The target was an ATP/GTP binding protein from Campylobacter, possibly a single domain of it. Its site was a largely helical surface of aromatic and leucine side chains mixed with glutamates and lysines, and the binder was a nanobody.

Target sequence: MSKKFELILSENELLNLVKILPKDGVIVLKGNLASGKTTLVKQIVKFHGISEVATSPTFSVMQNYGEIYHYDIYNSGFEGILKNGLYENFFEDGLHLVEWGDENLMKLLEKFGLDYCVVEIENLDKKRKYKVSYA

Starting nanobody: QVQLVESGGGSVQAGGSLRLSCAASGYTSNILAMAWFRQAPGKGDERVAVISRRGGRENYADSVKGRFTISQDNAKNTVYLQMNSLKPEDTALYYCASIEFLSPGSIDTNWGQGTQVTVSS

In silico complex, binder last:
Amino acid sequence: MSKKFELILSENELLNLVKILPKDGVIVLKGNLASGKTTLVKQIVKFHGISEVATSPTFSVMQNYGEIYHYDIYNSGFEGILKNGLYENFFEDGLHLVEWGDENLMKLLEKFGLDYCVVEIENLDKKRKYKVSYA
Amino acid sequence: QVQLVESGGGSVQAGGSLRLSCAASGYTSNILAMAWFRQAPGKGDERVAVISRRGGRENYADSVKGRFTISQDNAKNTVYLQMNSLKPEDTALYYCASIEFLSPGSIDTNWGQGTQVTVSS
């Protein structure tokens, strides 16, 4: 809400965004299907030196690669984060990448006093626009 | 419906300590986390500390890190704030809050009435 910027990048320029994103805390990824959310996650995981190839945890809701926690709430929605206390993981140190995060998740993070960054991805012909907002 | 009652406030000299308590009663199963807030004279509310319900994980405002500790006792349904190395700027009305999921799409905050802390130089 307080600080934001935009970048228009081709896929091979994505490192320019990854280098300046937060290295810990929560990053909420927004965008339509095929907008490049998972591609960005893969580049972030690679940037952090993790050899495991990231895939979206669409059915399991969450998985982790070292200290990177990767969430996909496309199917389960916000209630999938609440199930079995999964929301408590956001307090863990590390980087939390949430595909399909919604307004309820952001409200929860705000009420917990947890900082988050929103990356909104939009297709633009041969490139993508990345809107980054810090909360 | 959750009811929150704070206690343990009072006056103390700078460098001293106080321990606040917040007893929760009623229907507590929807609580996701408990928090302490404070309101200093002429200032807005500040979230001081948060503790998650199930895992007991903590988060603190920068202004109190290393001095204040939030904790909970599930058997007594009580949340505590241990305040050490108190400073005059810690003077405020301190109140307990529960962060609740009451219905689909509804994250609400329930508030206690508060307990006054006064730190004199």

All structures and changes in binding described here were predicted by computation, and none was measured. Numbering runs sequentially along each chain rather than by an antibody scheme, and residues belong to the nanobody unless assigned to the target. Each mutant was compared with the incumbent, the best design so far, and its substitutions were kept only if it ranked higher.

The first mutant, R53→P + G105→N, altered two marginal contacts: R53 in CDR2 grazed target Y87 and E88, and G105 in CDR3 grazed target N104. It ranked lower than the starting design. Both new residues remained marginal, but R54 lost its backbone hydrogen bond to target E88, and F101 left target F78. Adding a proline or removing a glycine may have distorted the loops.

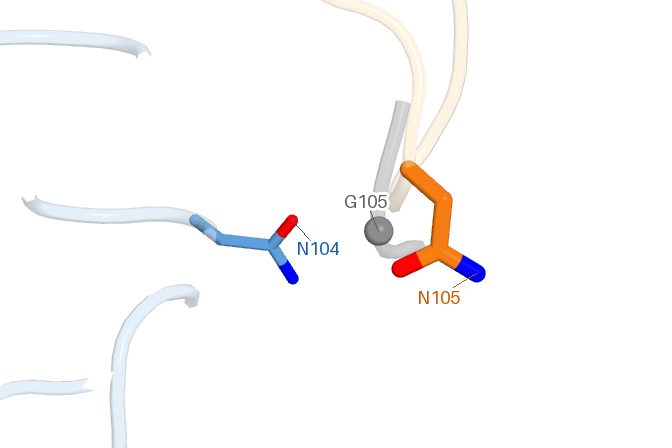
G105→N beside target N104, with the old side chain in gray, the new in orange and the target in blue. Here and below, any dashes link polar atoms that lie close in one sampled model; a bond that most other predictions lack is treated as absent in the text.

In R57→K + F101→L, the CDR2 arginine had rested on target F91 and formed a salt bridge with target E92, while the CDR3 phenylalanine had covered target F78 and L82. The ranking was about unchanged. Lysine reproduced both interactions. Leucine reached only target L82, which L32 no longer touched, so a little of this packing seemed dispensable.

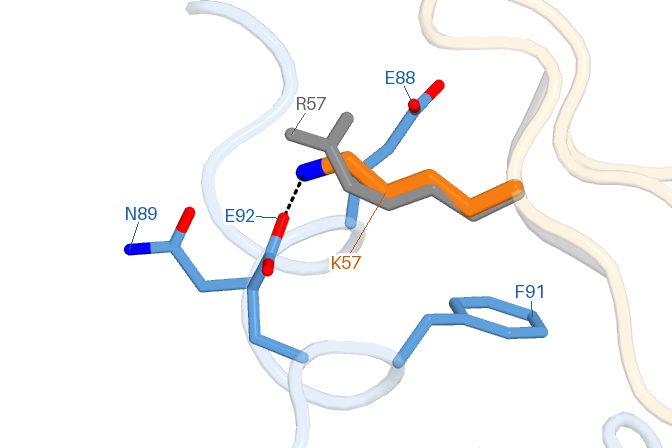
R57→K with target E88, N89, F91 and E92.

Next came L32→S + S52→R. L32 in CDR1 had nestled against target L82, Y87 and F112, its backbone bonded to that tyrosine; S52 in CDR2 had hydrogen-bonded to target E88 and touched target F91. This mutant ranked far lower. It could not be placed reliably on the target, so lost hydrophobic packing and crowding by arginine were only possible explanations.

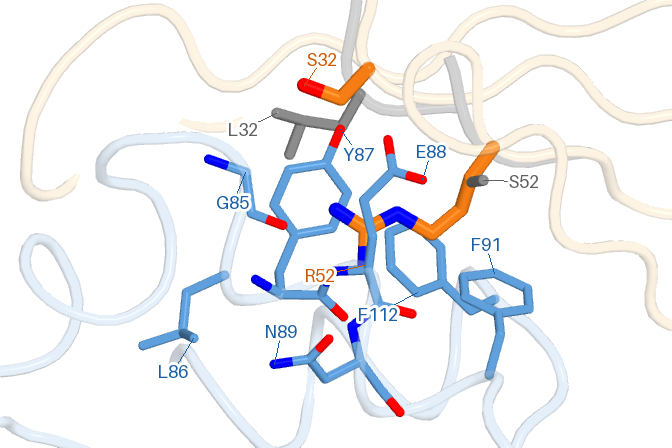
L32→S + S52→R laid onto the incumbent's pose, near target Y87, E88, F91 and F112.

R57→Y + T109→L replaced the arginine paired with target E92 and a CDR3 threonine hydrogen-bonded to target K111. The pair ranked far below the incumbent. Tyrosine lay against target F91, F112 and L114 and bonded to the target backbone, while leucine merely touched the lysine. New contacts apparently could not offset the two lost polar interactions and the reduced contacts of framework R47 and CDR2 V50.

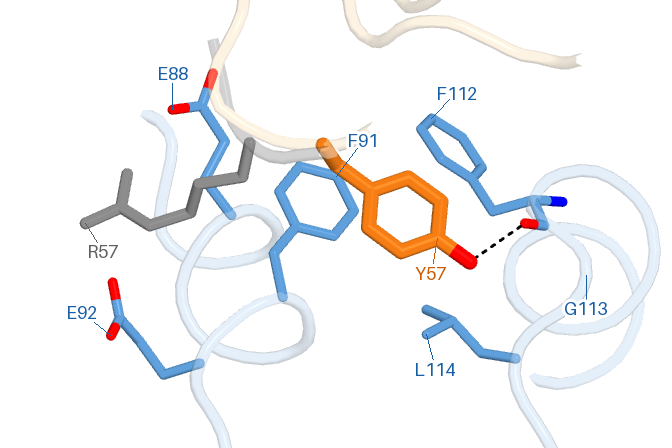
R57→Y among target F91, E92, F112 and L114.

Both substitutions in I99→H + F101→L fell in CDR3, where I99 had contacted target K111 and F112, and F101 target F78 and L82. The result was a lower rank. Histidine kept its neighbors and added a hydrogen bond to the backbone of target K111, while leucine again missed target F78. Since F101→L had been tolerated in another pairing, the polar histidine beside target F112 was the likelier cause.

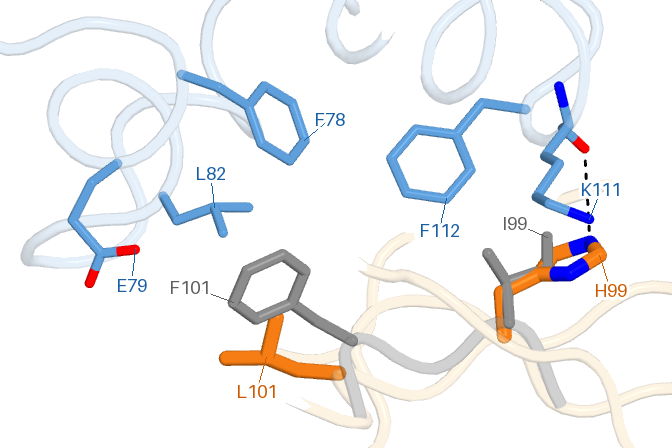
I99→H + F101→L with target F78, L82, K111 and F112.

G55→D + N59→D put two carboxylates into CDR2. The G55 backbone had bonded to target E88, and N59 had touched target F91 and bonded to the backbone of target F112 and G113. The mutant ranked far lower, and no dependable binding geometry emerged. Repulsion from target E88 and E92 was a plausible reason.

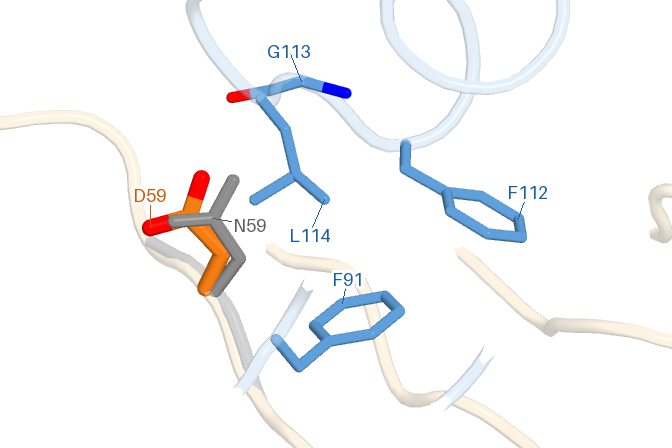
N59→D laid onto the incumbent's pose, beside target F91, F112, G113 and L114.

R54→L + G55→R changed the same loop. Both old residues had made backbone hydrogen bonds to target E88, and R54 had also lain along target N84, G85 and E88, bonding to the asparagine's backbone. This mutant ranked higher and became the incumbent. The backbone bonds to target E88 survived, and R53 added another. R55 formed a salt bridge with that glutamate and hydrogen bonds to target N89 and the backbone of target G85. Moving the positive charge one position along probably suited the acidic patch, although neither substitution was tested alone.

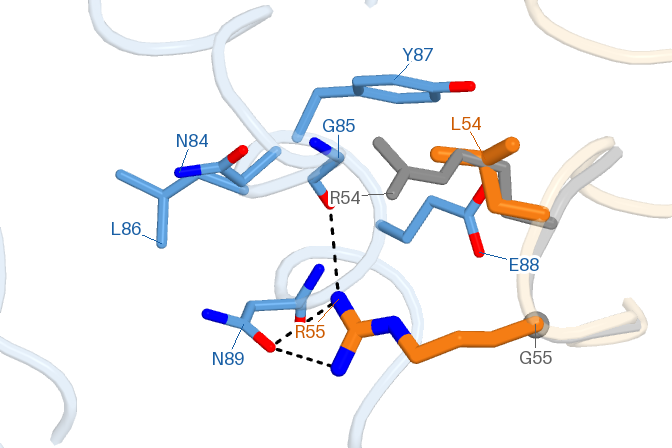
R54→L + G55→R along target N84 through N89.

In the new incumbent, L32 touched target L82 and Y87, and L54 touched target E88. Replacing both, in L32→F + L54→D, gave a far lower rank. Phenylalanine met target Y87, L108 and F112 but lost the backbone bond to the tyrosine. Aspartate bonded to target Y87 yet sat close to target E88, whose backbone bonds from positions 53 and 54 disappeared. Charge repulsion and an oversized ring may both have contributed.

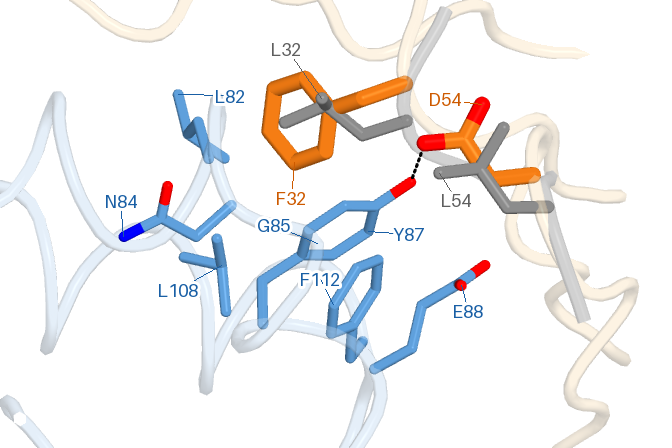
L32→F + L54→D with target L82, Y87, E88, L108 and F112.

I99→Y + I107→D exchanged two CDR3 isoleucines, the first against target K111 and F112, the second against target F78, L108 and K111. The mutant ranked roughly level with the incumbent. Tyrosine retained the packing and bonded to the backbone of target K111, as histidine had, but offered a larger nonpolar face. Aspartate found no stable partner; F101 may have compensated by reaching target L108 and K111.

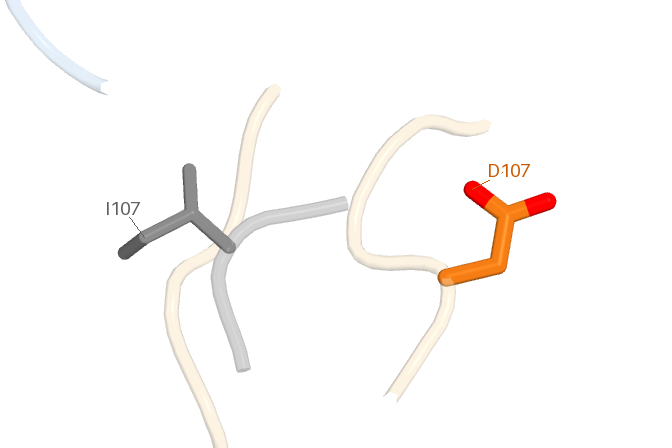
I107→D with the old binder laid onto the new pose and no target residue near enough to draw.

L32→P + S106→Y combined a change at the leucine on target L82 and Y87 with one at a CDR3 serine that brushed target N104. It ranked far lower. Proline held only target Y87, and the new tyrosine made no lasting contact. V50 also left target F112 and R47 switched backbone partners, suggesting that the interface had shifted.

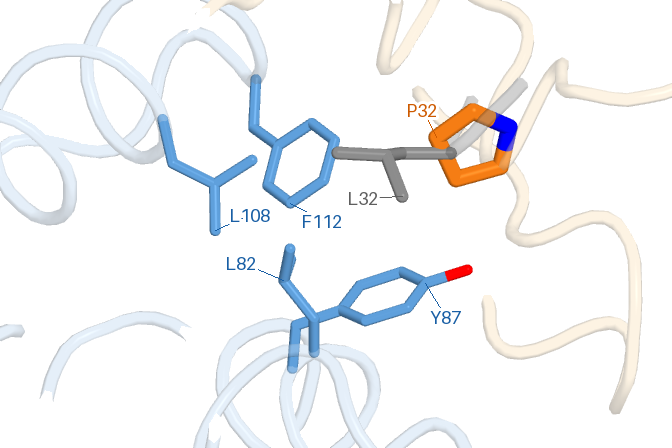
L32→P facing target L82, Y87, L108 and F112.

L32→S + G56→S replaced that leucine again, together with a CDR2 glycine at the fringe of target E88. A lower rank followed. S56 stayed peripheral, while S32 kept target Y87 but lost target L82. V50 and R47 changed much as they had with proline, which suggested that the leucine helped seat the whole nanobody.

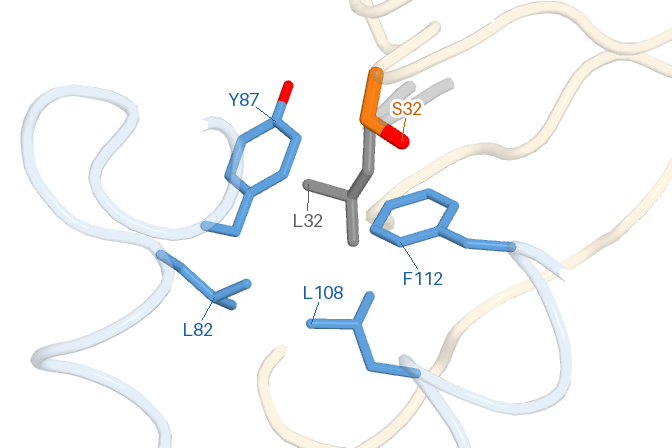
L32→S facing target L82, Y87, L108 and F112.

In S52→N + I99→L, the serine had sat against target E88 and F91, hydrogen-bonded to the former, and the isoleucine against target K111 and F112. Modest as the substitutions looked, the mutant ranked far lower. Its placement was too uncertain for contacts to explain why, though either position might have been sensitive to shape.

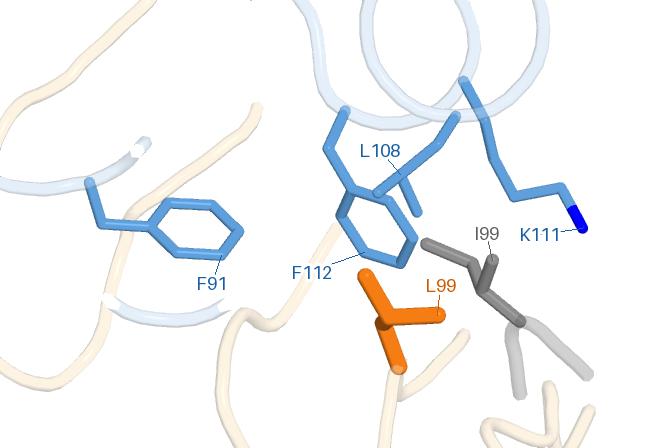
I99→L with target F91, L108, K111 and F112.

A33→G + S52→T removed a methyl group from CDR1, where alanine touched target F112, and added one to the serine beside target E88 and F91. Ranking higher, this mutant became the incumbent. Threonine preserved the serine's interactions and also reached target F112. Glycine scarcely met that ring, but L32 regained it. Better packing around the phenylalanine may have outweighed losses at target E88, including the R55 salt bridge and the R53 backbone bond; the credit belonged to the pair.

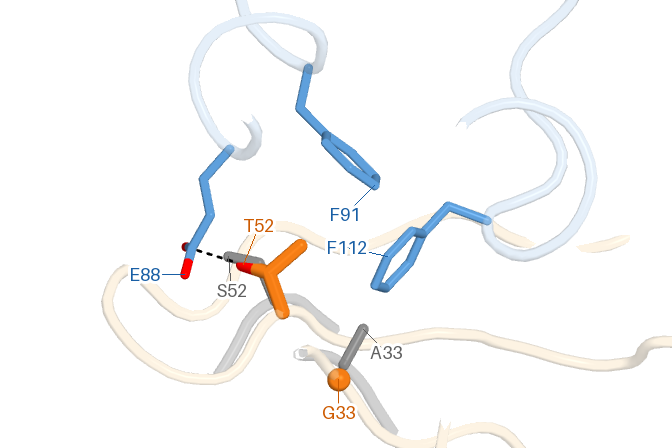
A33→G + S52→T with target E88, F91 and F112.

L32→Q + I99→M altered the leucine now touching target L82, Y87 and F112 and the isoleucine on target K111 and F112. It ranked below the incumbent. Methionine kept both neighbors, but glutamine retained only the backbone bond to target Y87, and F101 lost target F78 and E79. A polar amide was probably a poor match for the hydrophobic patch.

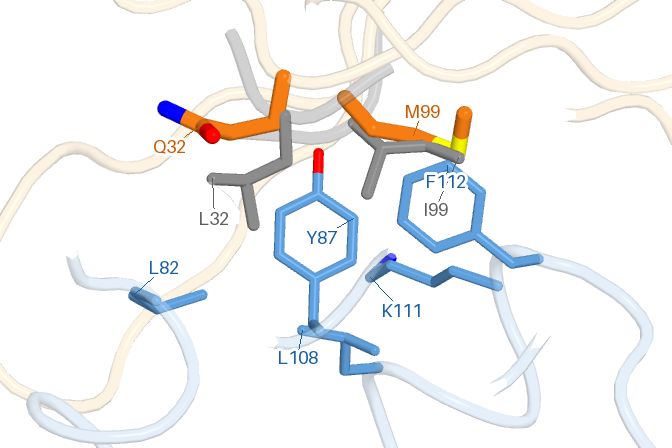
L32→Q + I99→M with target L82, Y87, K111 and F112.

N30→G + T109→Y replaced a CDR1 asparagine with no consistent contact and the threonine bonded to target K111. The ranking hardly moved. Glycine likewise stayed clear of the target. Tyrosine lay along the lysine and bonded to its backbone, and D108 gained a salt bridge to it, perhaps balancing contacts lost by R47 and F101.

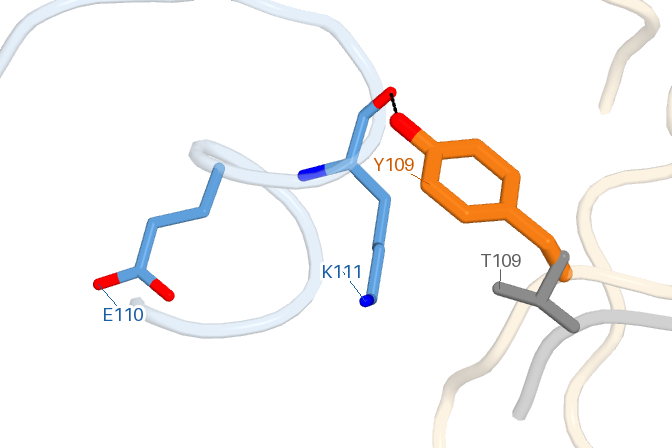
T109→Y beside target E110 and K111.

The best design overall therefore carried A33→G + S52→T + R54→L + G55→R. It ranked higher than the start, and its interface was predicted with confidence.

Final nanobody: QVQLVESGGGSVQAGGSLRLSCAASGYTSNILGMAWFRQAPGKGDERVAVITRLRGRENYADSVKGRFTISQDNAKNTVYLQMNSLKPEDTALYYCASIEFLSPGSIDTNWGQGTQVTVSS

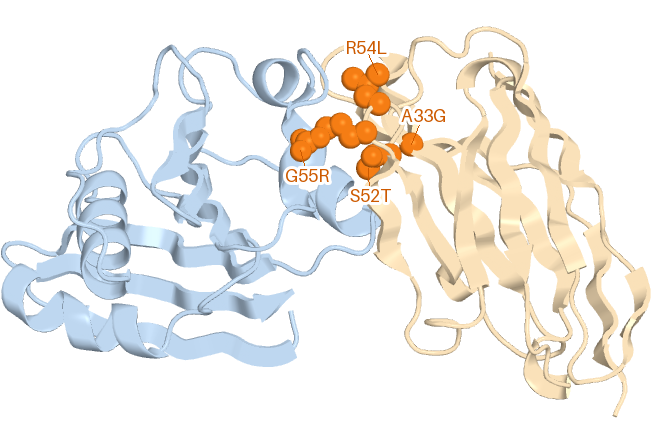
The final complex, with the target in pale blue, the nanobody in pale orange and the substituted side chains as orange spheres.

The predictions favored a binder that covered target L82, Y87, F91 and F112 with well-fitted nonpolar groups: leucine at 32, valine at 50, isoleucine at 99, and a small hydroxyl-bearing residue at 52, best as threonine paired with glycine at 33. Around this core, they favored backbone bonds from 54 and 55 to target E88, with leucine and arginine as the side chains, and a positive charge at 57 facing target E92. R47 and N59 held the target backbone from E110 to G113. CDR3 was more forgiving, tolerating some replacements at 99, 101, 107 and 109.

Because substitutions always came in pairs, individual blame remained an inference. Even so, the predictions argued against replacing L32, putting asparagine or arginine at 52, stiffening CDR2 with proline, or bringing acidic side chains near target E88 and E92.